The target was a polymerase nucleotidyl transferase domain-containing protein.

Target sequence: MDQSKVEKAVREYREGLEKLFGDQLVGVTLYGSFARGEGREDSDIDVLCVLRGPFDYGEAVRRSSELTASLSLAYDVVLSRVFVSEADLKTRNLPFFMNVRREGVPA

Starting antibody Fv (numbered sequentially along each chain, with binder residues marked HC for heavy or LC for light): VH: DVQLQQSGAELVRPGASVKLSCKASGYDFAYHFTHWVKQTPVHGLEWIGAIFPLSGKNAYSQKFKGKATKTADKSSSTAYMELRSLTSEDSAVYYCTIFSEETYALDYWGQGTLVTVSS VL: DIVMTQSPKSMSMSVGERVTLSCKASENLGRFRSWYQQKPEQSPKLLIYGGSTRATGVPDRFTGSGSATDFTLTLSSVQAEDLADYYCGQSKGIRGTFGAGTKLELK

All structures and binding effects described here were computed, and none were measured.

The first mutant combined HC Asp28→His and LC Gly30→Leu. The aspartate had grazed target Arg62, and the glycine had no consistent partner. The mutant scored far below the starting design, which remained the working design. It gave no reliable binding pose, so contacts could not explain the drop.

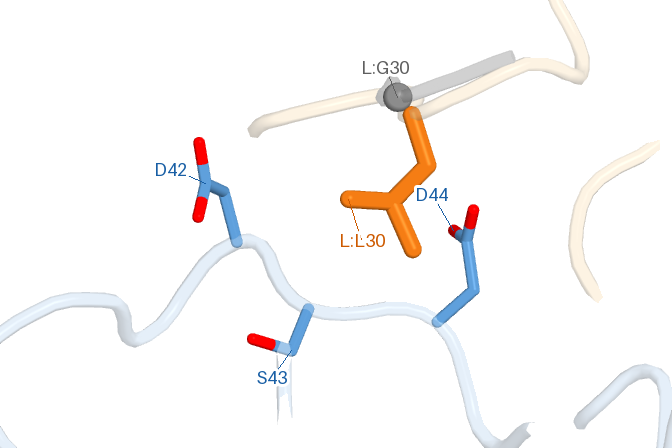
LC Gly30→Leu overlaid on the earlier pose near target Asp42, Ser43 and Asp44, with the old residue gray, the new orange and the target blue. These views use one predicted model apiece and draw its polar contacts as dashes; the text counts only contacts that most of the models share.

LC Gly30→His and LC Gly93→Ser replaced that same glycine and another that lightly touched target Asp76, Val77 and Val78. The predicted effect was positive, and this became the working design. The histidine hydrogen-bonded to the target Asp42 backbone and packed against Asp44, while the serine hydrogen-bonded to Asp76. LC Lys92 also gained a bond to the Asp42 backbone, although LC Ile94 lost contact with target Leu73. Adding hydrogen-bond donors beside these acidic loops probably helped.

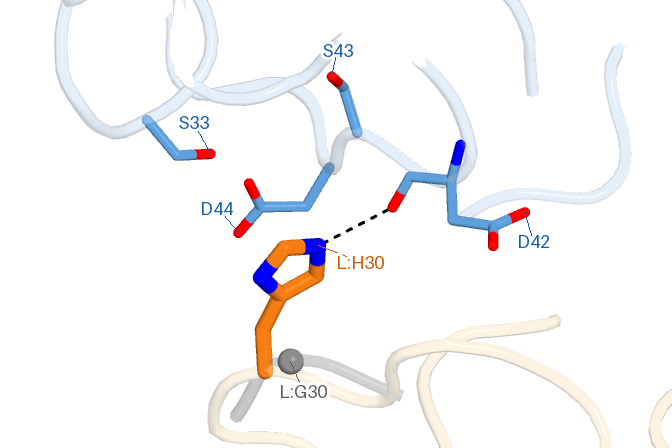
LC Gly30→His with target Ser33, Asp42 and Asp44.

HC Asp28, now salt-bridged to target Arg62, and HC Leu54, at the edge of target Glu66, were changed by Asp28→Gly and Leu54→Trp. Binding was predicted to weaken greatly. The complex could not be modelled with confidence, leaving the lost charge and the added bulk as possible causes.

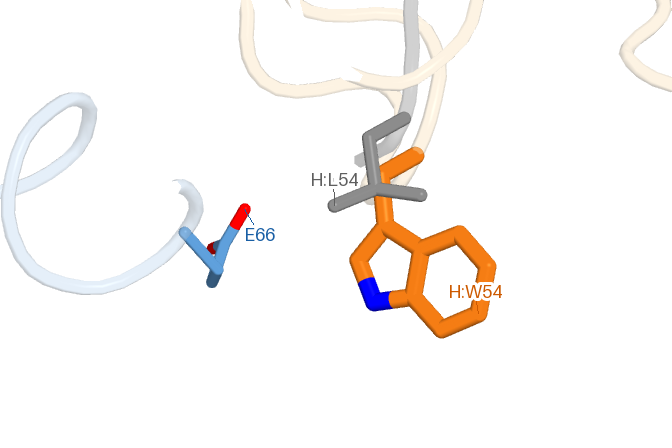
HC Leu54→Trp beside target Glu66.

HC Glu101→Asp shortened a salt-bridge partner of target Arg81, and LC His30→Arg replaced the ring contacting target Asp42 and Asp44. This mutant scored below the working design. The Arg81 bridge survived, but LC Arg30 only brushed Asp44 and made no bond to Asp42, while LC Arg31 lost its bridge to Asp44. Fit against this loop may have mattered more than extra positive charge.

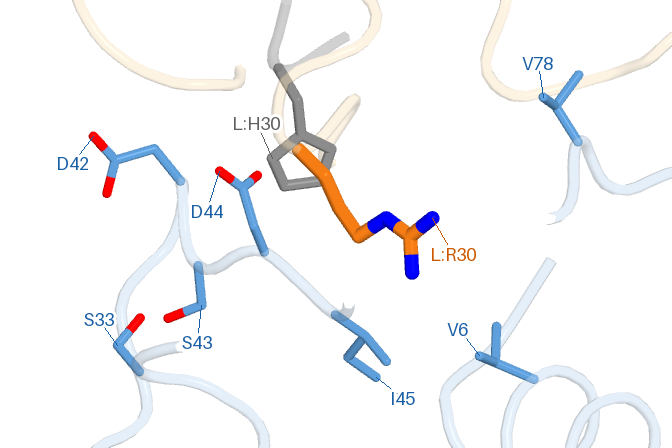
LC His30→Arg with target Ser33, Asp42, Asp44 and neighbors.

In HC Asp28→Ser with HC Leu54→Asp, the outgoing residues had bridged to target Arg62 and grazed Glu66, respectively. The predicted effect was strongly negative, and no dependable pose emerged. Serine could not keep the salt bridge, and the new aspartate may have repelled Glu66.

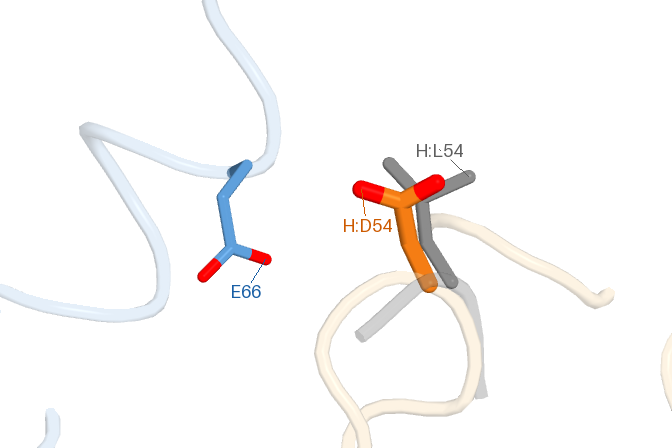
HC Leu54→Asp overlaid on the earlier pose beside target Glu66.

LC Ile94→Phe and LC Arg95→Asn altered neighbors whose backbones both hydrogen-bonded to target Asp76. The isoleucine also packed against target Ser72, and the arginine against Asp76. The pair scored far below the working design. Its placement was uncertain, but crowding by phenylalanine or loss of positive charge near Asp76 could have contributed.

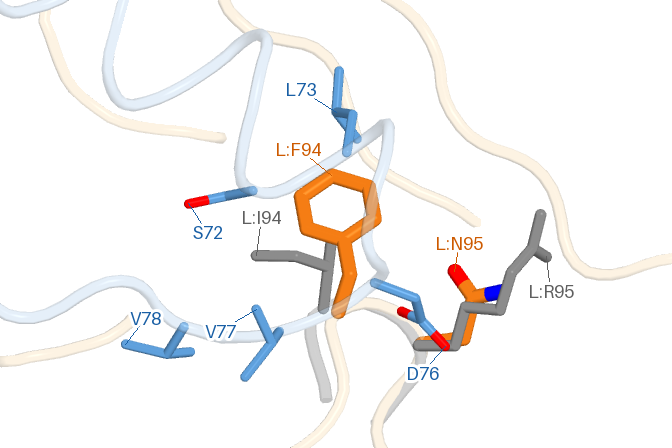
LC Ile94→Phe and Arg95→Asn overlaid on the earlier pose near target Ser72, Leu73 and Asp76.

HC Lys57→Asp reversed the charge of a residue bonded to target Glu66 and Ser70, while LC Asn28→Lys changed one resting against target Asp42. Together they were predicted to weaken binding. HC Asp57 lost both the salt bridge and the hydrogen bond and lay against target Leu73, whereas LC Lys28 kept the Asp42 contact. An acid near Glu66 was the likelier liability.

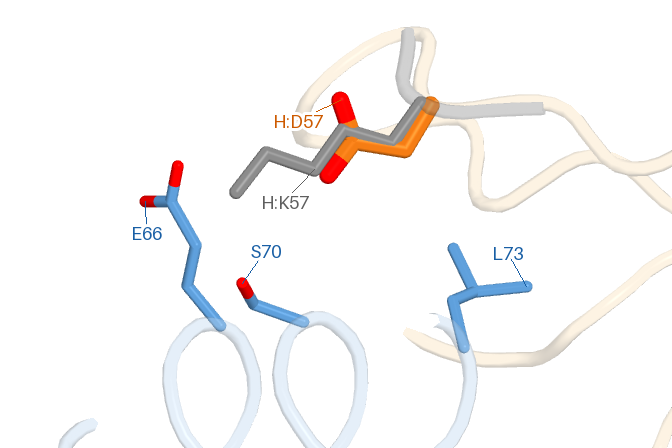
HC Lys57→Asp with target Glu66, Ser70 and Leu73.

HC Phe52→Lys and HC Glu101→Trp replaced a ring lying on target Ser65 and Ala69 and the acid paired with target Arg81. The mutant scored far below the working design and had no trustworthy pose. Placing a charge against the helix, losing the salt bridge, or both may have been responsible.

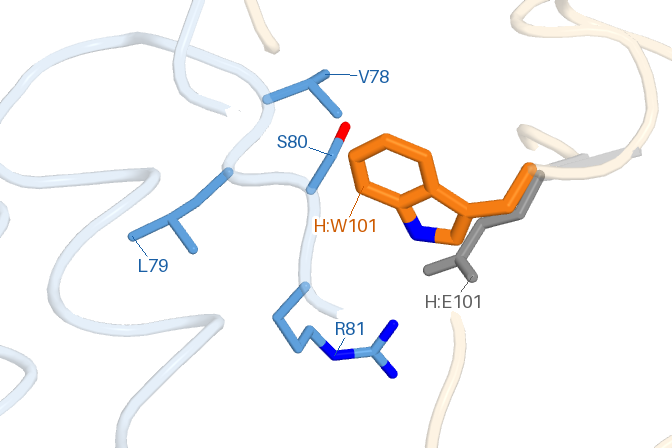
HC Glu101→Trp overlaid on the earlier pose near target Val78 through Arg81.

HC Phe33→Tyr was paired with LC Arg31→Tyr. The phenylalanine had covered target Ala69 and Leu73, and the arginine had bridged to target Asp44 and Asp46 and hydrogen-bonded to Ser80. A large negative effect was predicted. No reliable structure resulted, but tyrosine could not have replaced the arginine's charge between the two acids.

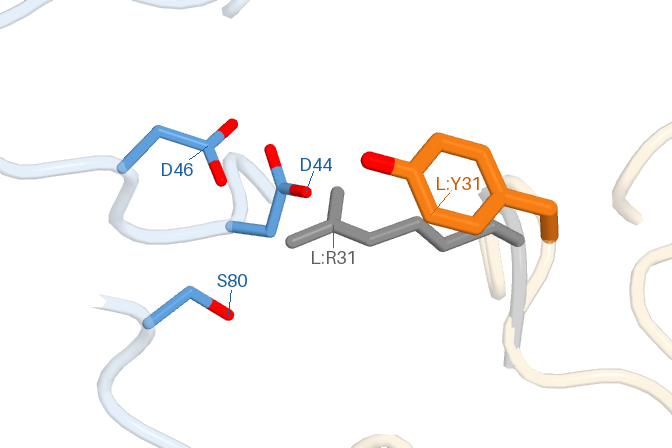
LC Arg31→Tyr overlaid on the earlier pose near target Asp44, Asp46 and Ser80.

LC Glu27→Lys changed an acid lying against target Asp42, and LC Ile94→Val trimmed the residue contacting target Ser72 and Asp76. These mutations were predicted to strengthen binding, and both were carried forward. The lysine stayed against Asp42, and the valine packed against Ser72 and Leu73. LC Lys92 gained a salt bridge to target Asp44, while the backbone bonds from LC positions 94 and 95 to Asp76 disappeared. Relief of charge repulsion plausibly contributed, though neither mutation was tested alone.

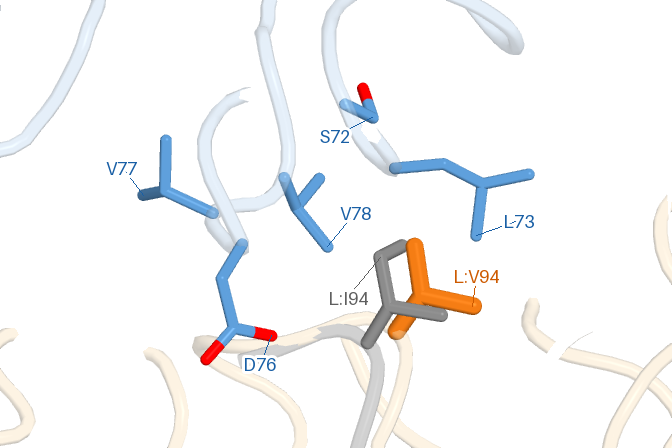
LC Ile94→Val with target Ser72, Leu73 and Asp76.

HC Glu101→Ile and LC Val94→Thr exchanged the partner of target Arg81 and the side chain against target Ser72 and Leu73. The result scored far below the working design. Isoleucine scarcely reached Arg81. Threonine kept the Leu73 contact and hydrogen-bonded to target Asp76, but LC Ser93 lost its own bond there and LC Lys92 lost its bridge to target Asp44. The new bonds apparently could not offset these losses.

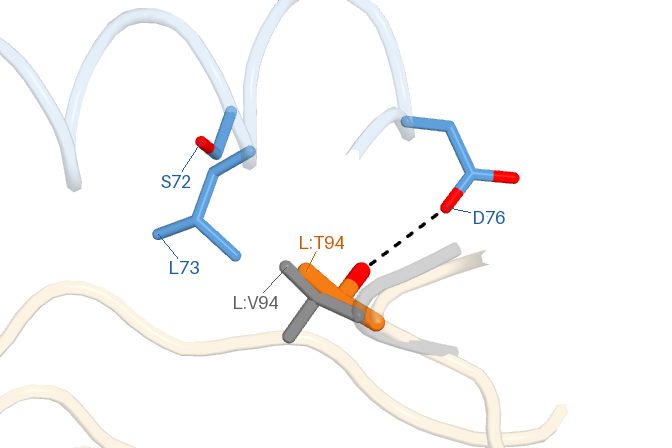
LC Val94→Thr with target Ser72, Leu73 and Asp76.

HC Phe52→Leu, at the contact with target Ser65 and Ala69, accompanied LC Ser91→Asn, at a marginal contact with target Val78. Much weaker binding was predicted. Without a credible pose the cause stayed unclear, although leucine may have covered the helix less well than a flat ring.

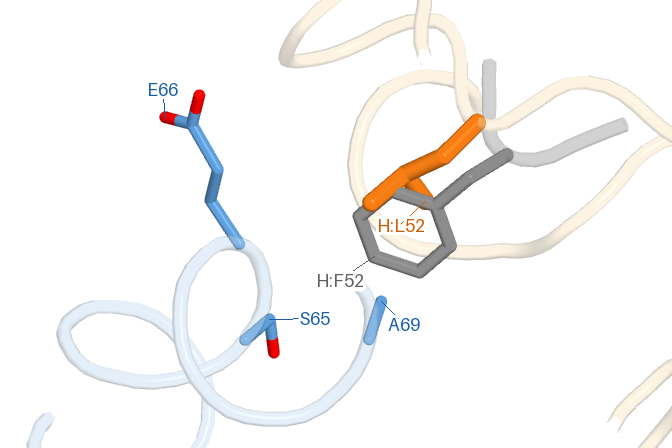
HC Phe52→Leu with target Ser65, Glu66 and Ala69.

HC Lys57→Arg and LC Arg31→Met changed two basic residues, the first paired with target Glu66 and the second with Asp44, Asp46 and Ser80. The predicted effect was large and negative. HC Arg57 kept the Glu66 bridge and packed along the helix, but LC Met31 made no lasting contact, and LC Lys92 lost its Asp44 bridge. This pointed to removal of the LC arginine as the main cost.

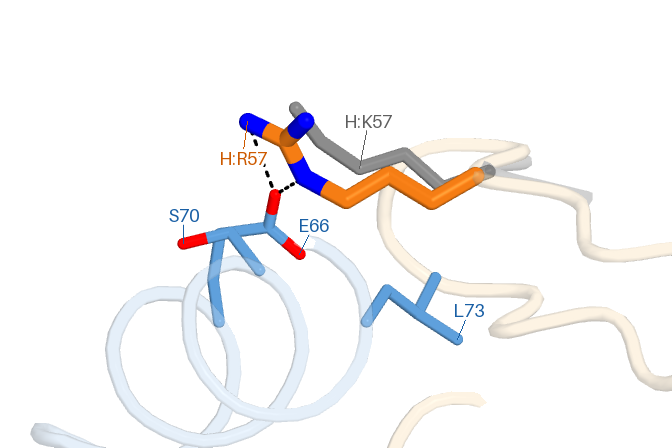
HC Lys57→Arg with target Glu66, Ser70 and Leu73.

HC Ser55→Leu and LC Phe32→Leu replaced a hydrogen-bond partner of target Glu66 and a ring against target Asp44 and Val78. This mutant scored far below the working design. It could not be placed reliably, and loss of either the hydroxyl or the aromatic surface might have mattered.

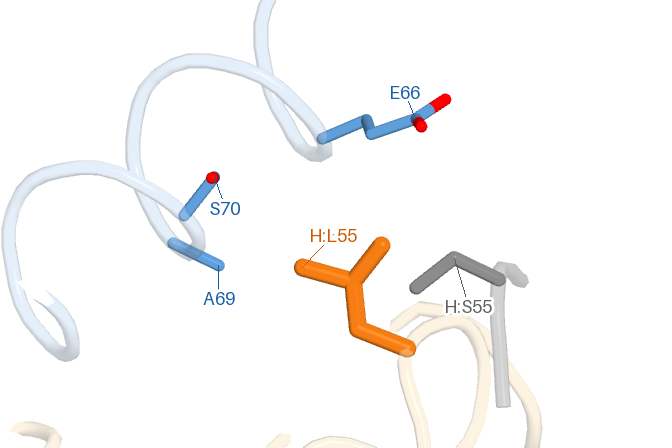
HC Ser55→Leu with target Glu66, Ala69 and Ser70.

LC Lys27→Glu and LC His30→Gly restored two starting residues. Both outgoing residues had contacted target Asp42, and the histidine also touched Ser33 and Asp44. The reversion was predicted to weaken binding. The glutamate held no stable contact, the glycine only grazed Asp44, and LC Lys92 lost its salt bridge, consistent with an acidic loop that disfavored another acid nearby.

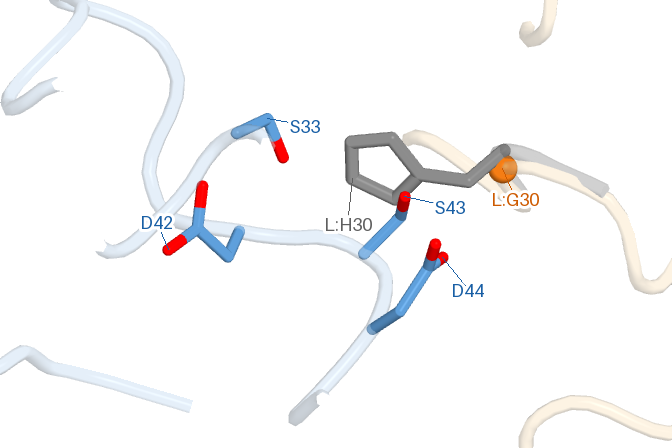
LC His30→Gly with target Ser33, Asp42 and Asp44.

HC Tyr31→His and HC Tyr104→Asn replaced one tyrosine packed against target Arg62 and Ser65 and another that just reached Ser80. The mutant scored above the working design and took its place. Histidine kept the packing and added hydrogen bonds to Ser65 and the Arg62 backbone, while asparagine had no regular partner. At target Glu66, HC Ser55 traded its hydrogen bond for packing and HC Lys57 lost its salt bridge. The histidine's bonds may have outweighed these losses, though its contribution was not isolated.

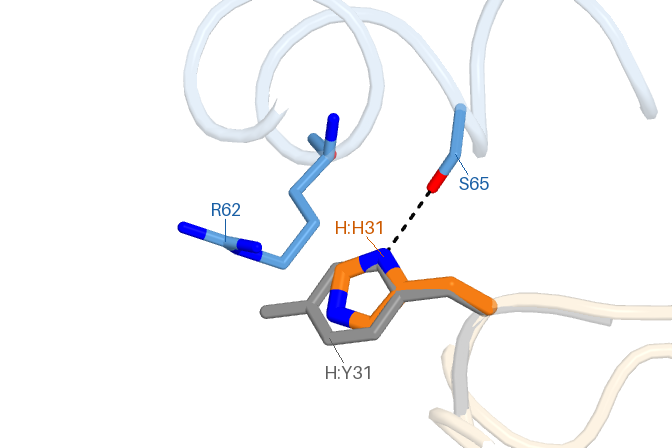
HC Tyr31→His with target Arg62 and Ser65.

HC Phe52→Leu recurred with LC Lys92→Tyr. The phenylalanine had rested on target Ser65, Glu66 and Ala69, and the lysine had bridged to target Asp44 and bonded to the backbones of Asp42 and Val78. Binding was predicted to weaken sharply. As with the other replacements of HC Phe52, no convincing pose was found, so either the ring or the charge may have been missed.

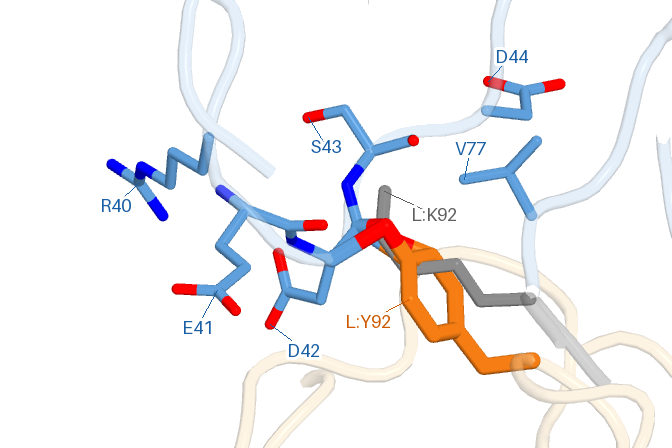
LC Lys92→Tyr with target Asp42, Asp44, Val77 and neighbors.

LC Lys27→Thr and LC Lys92→Tyr replaced two lysines contacting target Asp42, the second also bridging to Asp44. The predicted effect was strongly negative. Threonine merely brushed target Met1. Tyrosine kept the backbone bond to target Val78 and packed against Val77, but the bonds to Asp42 and Asp44 were gone. LC His30 also lost its packing with target Ser33, and LC Phe32 with Asp44. Removing both charges probably loosened the hold on this loop.

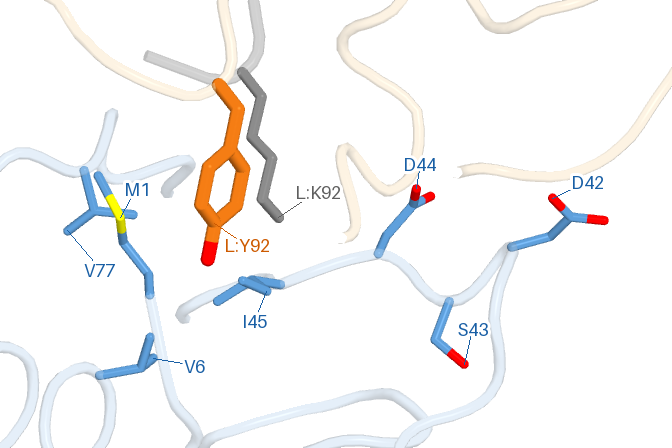
LC Lys92→Tyr with target Met1, Asp42, Asp44 and Val77.

The best design overall carried HC Tyr31→His and Tyr104→Asn with LC Glu27→Lys, Gly30→His, Gly93→Ser and Ile94→Val. It scored far above the starting design, and its interface was modelled with confidence.

Final sequence: VH: DVQLQQSGAELVRPGASVKLSCKASGYDFAHHFTHWVKQTPVHGLEWIGAIFPLSGKNAYSQKFKGKATKTADKSSSTAYMELRSLTSEDSAVYYCTIFSEETNALDYWGQGTLVTVSS VL: DIVMTQSPKSMSMSVGERVTLSCKASKNLHRFRSWYQQKPEQSPKLLIYGGSTRATGVPDRFTGSGSATDFTLTLSSVQAEDLADYYCGQSKSVRGTFGAGTKLELK

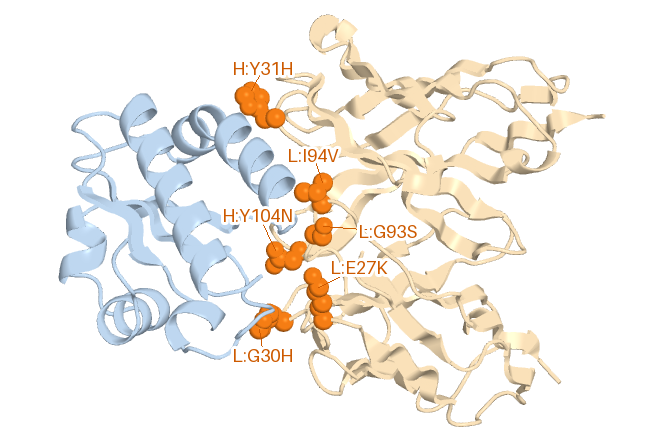
The final complex, with the target pale blue, the binder pale orange and side chains that differ from the start as orange spheres.

The predictions favored a basic, hydrogen-bonding surface against target Asp42, Asp44 and Asp46, supplied by LC Lys27, His30, Arg31 and Lys92. Nearby, they favored a small donor, LC Ser93, at target Asp76 and a compact nonpolar residue, LC Val94, against Ser72 and Leu73. The target helix from Arg62 to Leu73 was best matched by rings, with HC His31 offering hydrogen bonds and HC Phe33 and Phe52 providing packing, while HC Phe99 and LC Phe32 covered target Val78. Acids suited HC positions 28 and 101, opposite target Arg62 and Arg81. Because mutations came in pairs, each preference remained an inference, but the predictions argued against removing these charge partners, replacing interface phenylalanines with leucine, or placing acids beside target Asp42 or Glu66.